Scientist: What surface does the minibinder cover on this target, a single-stranded DNA-binding protein from Chloroflexota?

Colleague: It lies across a set of strands and their adjoining loops, where nonpolar side chains mix with polar and acidic ones. Every structure and binding effect we discuss is computed rather than measured.

Scientist: The target sequence is MSLEMHVIGGYVGSDPETREVNGREEPQQVTSFSVAVNDSRRKDSPPTWYRVTAWNGLGNVVGQYVRKGDYVVVTADRLRVSTWEDRSGETRVTLELTASAVDFSANRRGETEAESEPKEEIPF

The starting binder is SAEARYRRATRVARRLAREEARRQGSRRLYRQLLAIFRRYPQTLRDLFADMPRNAQDARRFADRVARSFVQTAVRELRRLQ

Folding the sequences together gives this model.
């Protein structure tokens, strides 16, 4: 068995979603969210998107504290590549990580609902 | 700065690697952890370059990342043995 570790840093694309799945002896919780990773060396490149899954206790922490727009660092031991076909018939790729750890910056939490005043208030 | 955060995370990770290796009585574990750290230096620099600038939390964030990295590495090395 080969050693495999993955570390990514990026911005959360959507609020995490938690669901319960049946385990053999007890239910398990899984929390999923997306992370956009930008290549600072190539400003014109679109971000690389990862789907991150966090299980049970880690998933609970993620679901409670992590929100869209937060910067996170995800450490994982496994990467899966899955494919699907979009509406135009093009093959799309999803990079999937099962997180061993998620570290987040709390300073991005309040950007959405706590500030209801829009930036678009422009007097013309 | 991003380099300062990376240097701090590296120092913390090396300290944690020594502590874990001592706890297990394994110089081999220490060497293996250091080899893993050498594999990811550019990635770790990029992580701290891309994070939002908030000096209040920067040191604690770097410490948490270092702990997560070491804990994951130890777990994976145990699984291989």
């Amino acid at each position: 068995m080969s050693l495999e570790m993955h570390v990514i840093g990026g911005y959360v694309g959507s609020d995490p979603e938690t669901r319960e799945v049946n385990g053999r002896e007890e239910p398990q919780q899984v929390t999923s969210f997306s992370v956009a990773v930008n290549d600072s060396r190539r400003k014109d490149s679109p971000p690389t998107w990862y789907r991150v899954t966090a299980w049970n206790g880690l998933g609970n922490v993620v679901g409670q504290y992590v929100r869209k727009g937060d910067y996170v660092v995800v450490t994982a031991d496994r990467l899966r590549v899955s494919t699907w076909e979009d509406r135009s018939g093009e093959t799309r790729v999803t990079l999937e990580l099962t997180a061993s750890a998620v570290d987040f910056s709390a300073n991005r939490r309040g950007e959405t609902e706590a500030e209801s005043e829009p930036k678009e208030e422009i007097p013309f | 700065s991003a380099e300062a955060r990376y240097r701090r995370a590296t120092r913390v990770a090396r300290r944690l690697a020594r502590e874990e290796a001592r706890r297990q009585g394994s110089r081999r574990l220490y060497r293996q952890l250091l080899a893993i750290f050498r594999r990811y230096p550019q990635t770790l620099r990029d992580l701290f370059a891309d994070m939002p600038r908030n000096a209040q939390d920067a040191r604690r964030f770097a410490d948490r990342v270092a702990r997560s990295f070491v804990q994951t590495a130890v777990r994976e090395l145990r699984r291989l043995q």

Each mutant is compared with its parent, the best design so far. What happens with Ala58Asn + Glu76Gln?

Colleague: The binder's Ala58, in a loop, has no lasting target contact. Its Glu76, on helix 4, rests against target Leu3 and Asp77, putting negative charges close together. The pair is computed to be favorable, and this mutant becomes the parent. Gln76 keeps those neighbors and hydrogen-bonds to the backbone of target Glu4, while Asn58 finds no steady partner. Relief of charge repulsion is plausible, but other contacts also rearrange, and neither mutation can be credited alone.

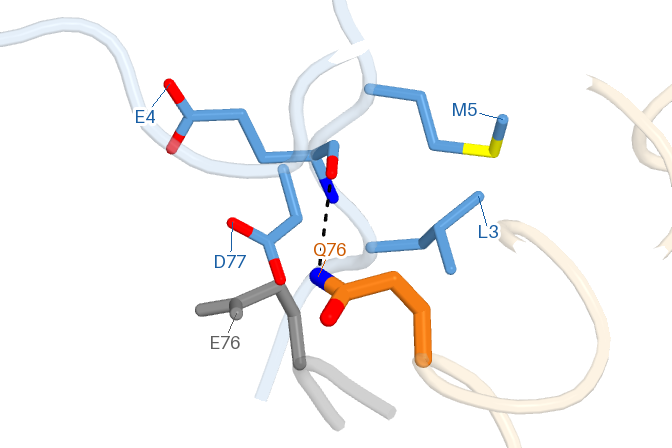
Glu76Gln beside target Leu3, Glu4, Met5 and Asp77, with the old side chain gray, the new one orange and target residues blue. These views use one predicted model apiece and draw its polar contacts as dashes; a bond that most other predictions lack is treated as absent in the text.

Scientist: How about Asn58Leu + Phe61Thr?

Colleague: While Asn58 is unengaged, the binder's Phe61, on helix 4, nestles among target Tyr71, Val73, Asp103, Phe104 and Ser105. The mutant ranks far lower, with no reliable binding arrangement. Threonine probably cannot fill the ring's space, though the loop mutation may contribute.

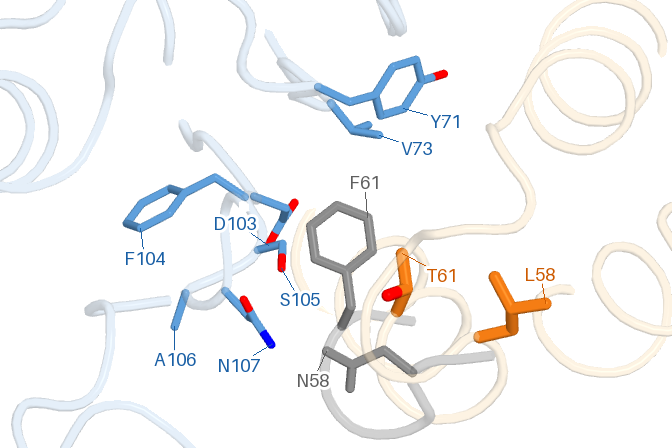
Asn58Leu + Phe61Thr near target Tyr71, Val73, Asp103, Phe104 and Ser105.

Scientist: And Arg64Leu?

Colleague: Arg64, on binder helix 4, only grazes target Asp103. Leucine is predicted to bind far worse, and the binder cannot be placed with confidence. So light a contact hardly explains that, although a positive charge may suit this acidic neighborhood.

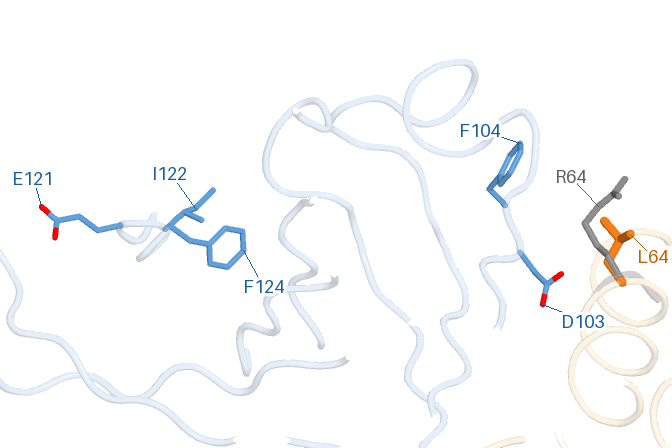
Arg64Leu with target Asp103, Phe104, Glu121, Ile122 and Phe124.

Scientist: What does Pro52Ala do?

Colleague: Pro52, in a binder loop, lies against target Tyr11 and Tyr71. The mutation is computed to be unfavorable. Alanine holds no steady contact, and the binder shifts, its Phe61 losing touch with target Val73. Proline's rigid ring likely both shapes the loop and fits the aromatic surfaces.

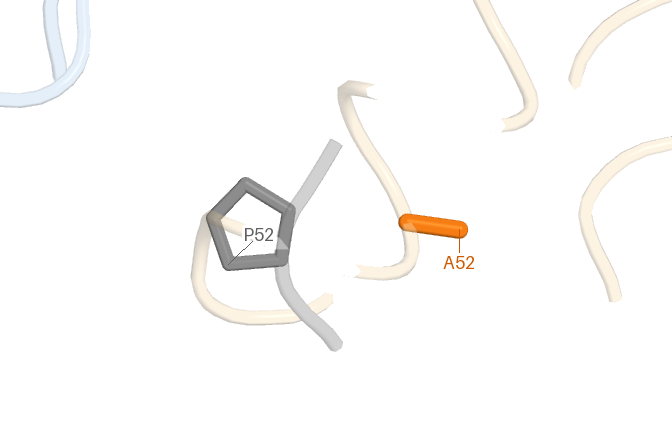
Pro52Ala, with the old binder laid onto the new pose.

Scientist: What about Ala73Val in the binder?

Colleague: That alanine, on helix 4, touches target Met5. The mutant ranks lower. Valine still meets Met5, but the hydrogen bond from binder Thr72 to target Ser100 disappears. The branched side chain may nudge a closely fitted helix.

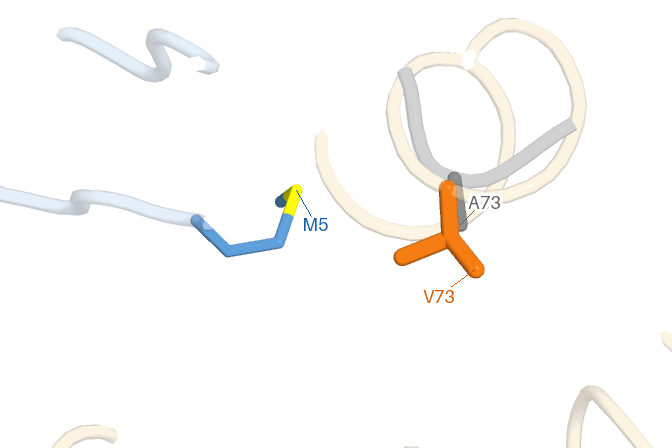
Ala73Val beside target Met5.

Scientist: How does Phe61Tyr fare?

Colleague: The binder's phenylalanine occupies the target patch around Tyr71, Val73 and Phe104. Adding a hydroxyl is computed to be strongly unfavorable. No trustworthy pose emerges, so I can only infer that the site lacks room or a bonding partner for that polar group.

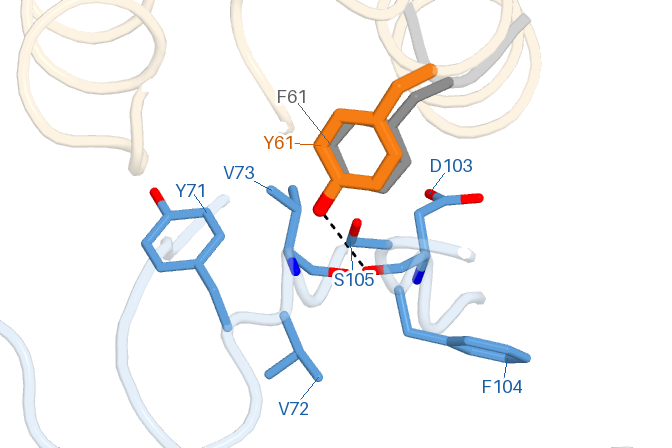
Phe61Tyr among target Tyr71, Val72, Val73, Asp103, Phe104 and Ser105.

Scientist: And Phe61Ile?

Colleague: This replaces the same ring, which spans target Tyr71 and Phe104, with a branched nonpolar group. The mutant is predicted to bind far worse, and its placement is uncertain. Hydrophobicity alone seems insufficient; the variants here suggest a need for phenylalanine's size and flat shape.

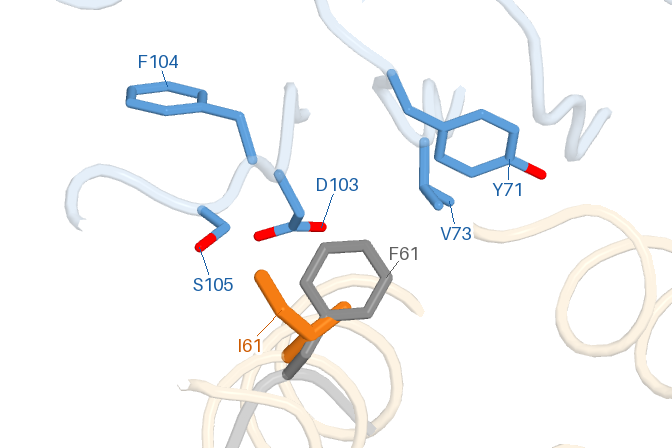
Phe61Ile among target Tyr71, Val73, Asp103, Phe104 and Ser105.

Scientist: What comes of Thr43His?

Colleague: Thr43, on binder helix 2, makes no consistent contact with the target. The mutant ranks higher and becomes the parent. His43 hydrogen-bonds to the backbone of target Val7, so its longer side chain probably reaches a strand that threonine cannot.

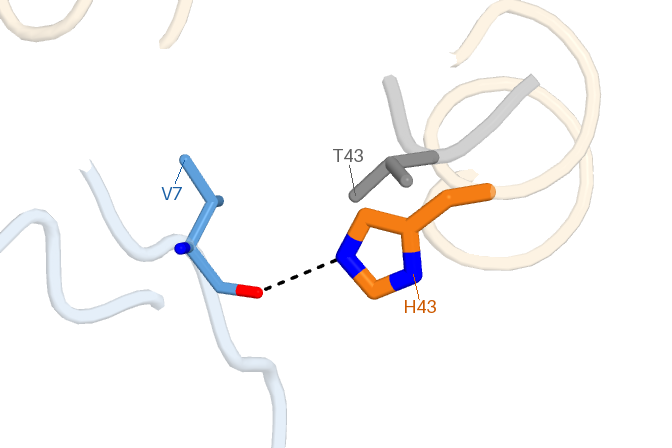
Thr43His beside target Val7.

Scientist: What about Ala49Arg?

Colleague: Ala49, also on binder helix 2, has no regular target partner. Predicted binding is about the same, so the parent stays. Arg49 hydrogen-bonds to target Ser40 but approaches the positive target Arg41, and the two effects may cancel.

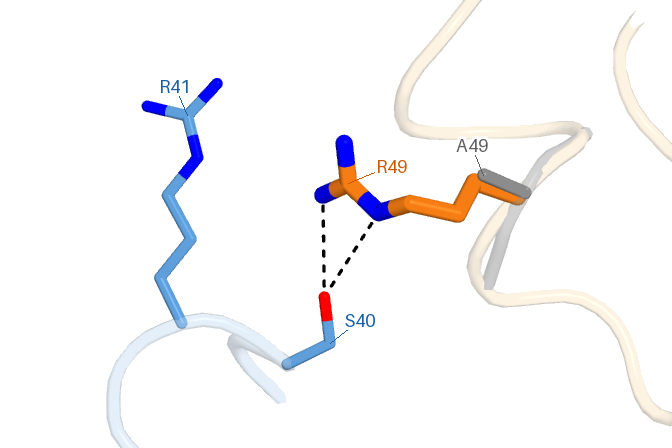
Ala49Arg near target Ser40 and Arg41.

Scientist: And Pro41Arg?

Colleague: Pro41 sits within binder helix 2 without steadily touching the target. This mutant is predicted to bind far better and takes over as parent. Arg41 of the binder has no steady contact either. However, binder Tyr40 now lies against target Met5 and hydrogen-bonds to its backbone, as in the starting design, and binder Leu44 meets target Val7. Proline disrupts helical hydrogen bonding, so replacing it probably lets the helix settle along the target.

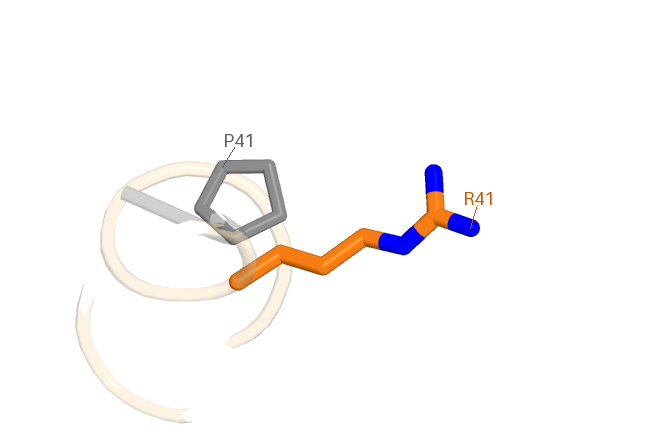
Pro41Arg, with no target residue close enough to draw.

Scientist: How does Leu47Ile compare?

Colleague: Leu47, on binder helix 2, contacts target Ile8 and Val73. The ranking is essentially unchanged, and leucine stays. Isoleucine touches target Val7 and Ile8, apparently trading one nonpolar fit for a comparable one.

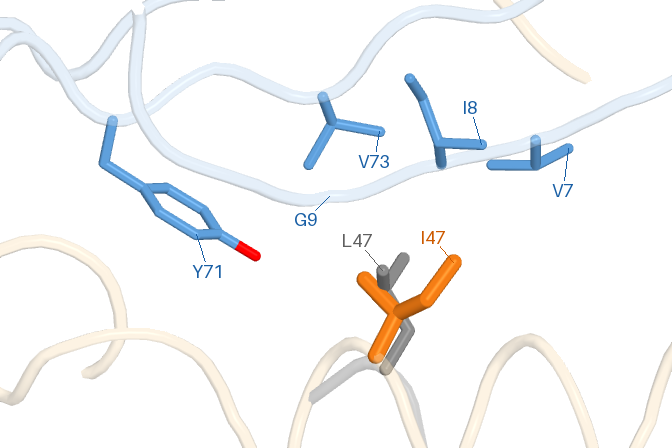
Leu47Ile with target Val7, Ile8, Gly9, Tyr71 and Val73.

Scientist: And Leu47Tyr?

Colleague: Exchanging that leucine, next to target Ile8 and Val73, for tyrosine is computed to be unfavorable. Tyr47 covers target Val7, Ile8 and Gly9, hydrogen-bonds to the Val7 backbone, and bonds through its own backbone to target Tyr71. Meanwhile binder His43 and Leu44 lose Val7, and binder Asp50 loses its bond to target Ser40. The bulky ring seems to gain contacts at its neighbors' expense.

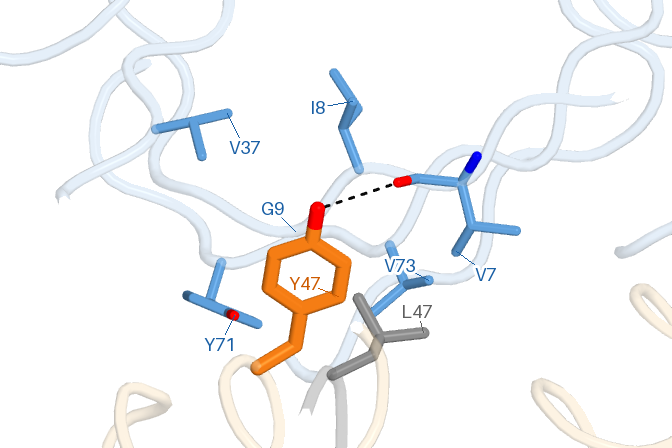
Leu47Tyr with target Val7, Ile8, Gly9, Val37, Tyr71 and Val73.

Scientist: What happens with Asn58Pro + Gln76Glu?

Colleague: In this parent, binder Asn58 hydrogen-bonds to the backbone of target Ser105. Binder Gln76 bonds to the backbone of target Glu4 and touches target Leu3, Met5 and Asp77. The mutant ranks lower. Both bonds vanish, Glu76 retains Leu3 but faces Asp77's like charge, and binder Pro52 leaves target Tyr11. A distorted loop, repulsion or both could be responsible.

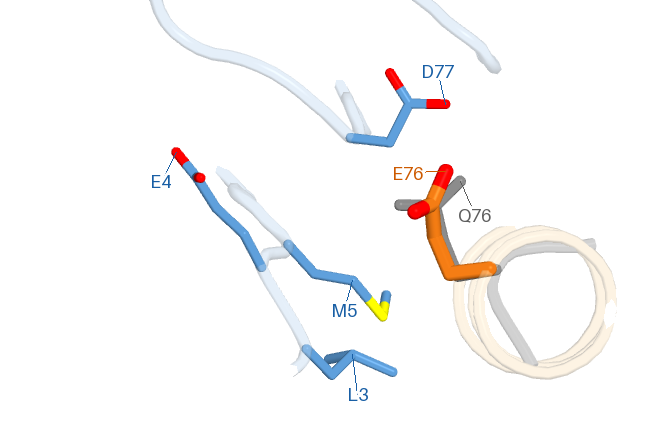
Gln76Glu beside target Leu3, Glu4, Met5 and Asp77.

Scientist: What about Leu44Phe?

Colleague: Leu44, on binder helix 2, leans on target Val7. The mutation is computed to be roughly neutral and is not kept. Phenylalanine touches the same valine, suggesting room for a larger nonpolar group but no reward for it.

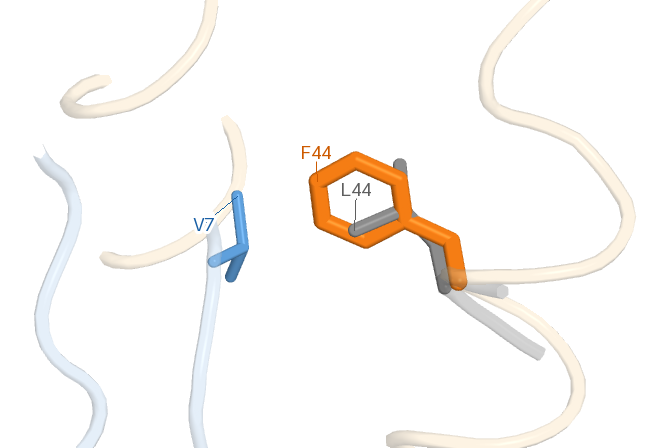
Leu44Phe beside target Val7.

Scientist: How does Val65Met + Leu80Val fare?

Colleague: Both are on binder helix 4, Val65 against target Val73 and Asp103, and Leu80 against target Met1, Ser2 and Leu3. The mutant is predicted to bind far worse. It adopts a different pose, with Met65 on target Met5, His6 and Val7, and Val80 disengaged. Crowding at one site and lost reach at the other are plausible, but their effects cannot be separated.

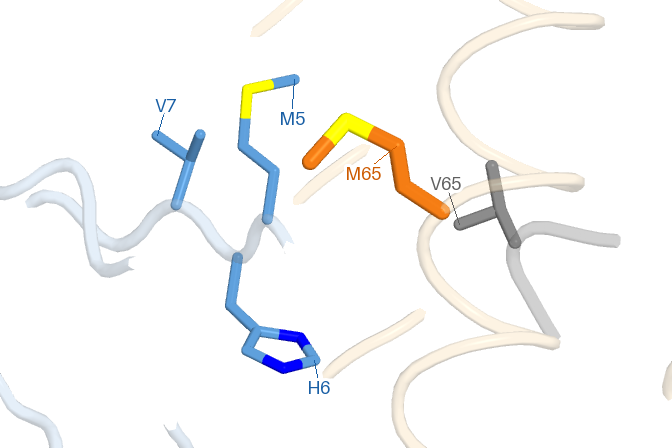
Val65Met near target Met5, His6 and Val7, with the old binder laid onto the new pose.

Scientist: And Arg27Pro?

Colleague: Arg27, early in binder helix 2, has no persistent target contact. The mutant ranks about level with the parent, which stays. Proline makes no steady contact either, and is perhaps easier to accommodate near a helix's beginning than in its middle.

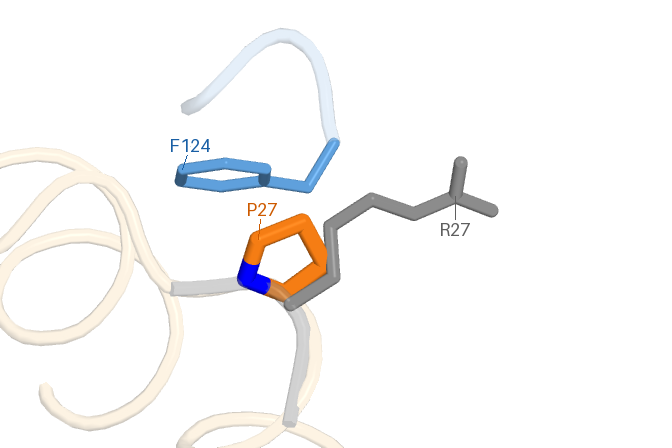
Arg27Pro near target Phe124, with the old binder laid onto the new pose.

Scientist: What does His43Thr + Gln76Glu do?

Colleague: Binder His43 and Gln76 hydrogen-bond to the target backbone at Val7 and Glu4, respectively. Restoring both starting residues leaves predicted binding about the same, and the parent is retained. Both bonds are lost, and Glu76 again sits near target Asp77. The contacts do not explain this tolerance, which cautions against calling either bond essential or blaming glutamate alone for the result with Asn58Pro.

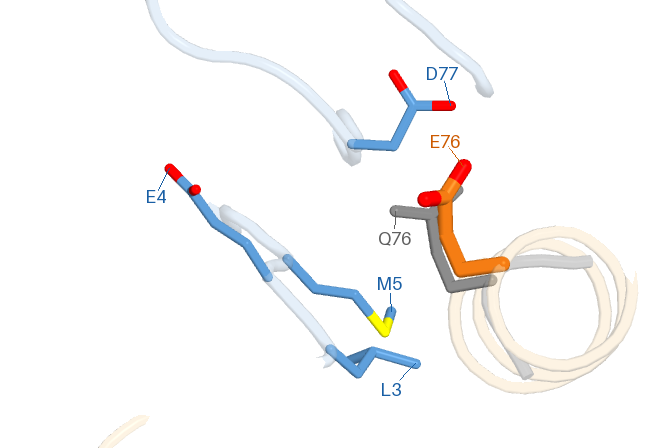
Gln76Glu with target Leu3, Glu4, Met5 and Asp77.

Scientist: Which design is best overall?

Colleague: The one carrying Pro41Arg + Thr43His + Ala58Asn + Glu76Gln. It is predicted to bind far better than the start, with a confidently modelled interface. Its sequence is SAEARYRRATRVARRLAREEARRQGSRRLYRQLLAIFRRYRQHLRDLFADMPRNAQDNRRFADRVARSFVQTAVRQLRRLQ

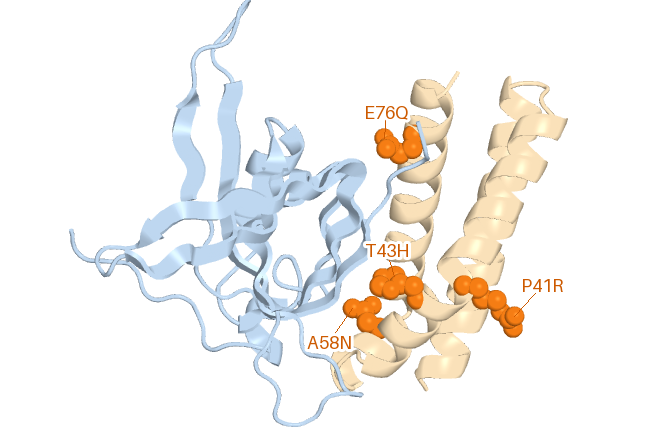
The whole final complex, with the target pale blue, the binder pale orange and side chains that differ from the start as orange spheres.

Scientist: So what does this target want from a binder?

Colleague: The predictions favor two helices with closely fitted nonpolar side chains. On binder helix 4, that means phenylalanine at 61 against target Tyr71, Val73 and Phe104, and a small alanine at 73 against target Met5. Binder Arg64 is worth keeping near target Asp103, as are binder Val65 and Leu80, though those two are only tested together. In the loop after helix 2, proline at 52 suits the target's tyrosines.

Along binder helix 2, they favor arginine over proline at 41, probably for the helix's shape, with leucine or isoleucine at 47 and leucine or phenylalanine at 44 over the target strand containing Val7 and Ile8. Binder His43, Asn58 and Gln76 offer hydrogen bonds to the target backbone, although those at 43 and 76 appear dispensable in the final design.

They weigh against threonine, isoleucine or tyrosine at binder position 61, extra bulk at 47 or 73, and new contacts that displace existing ones. Like charges near target Arg41 or Asp77 bring no predicted benefit, but the evidence that they do harm is weaker.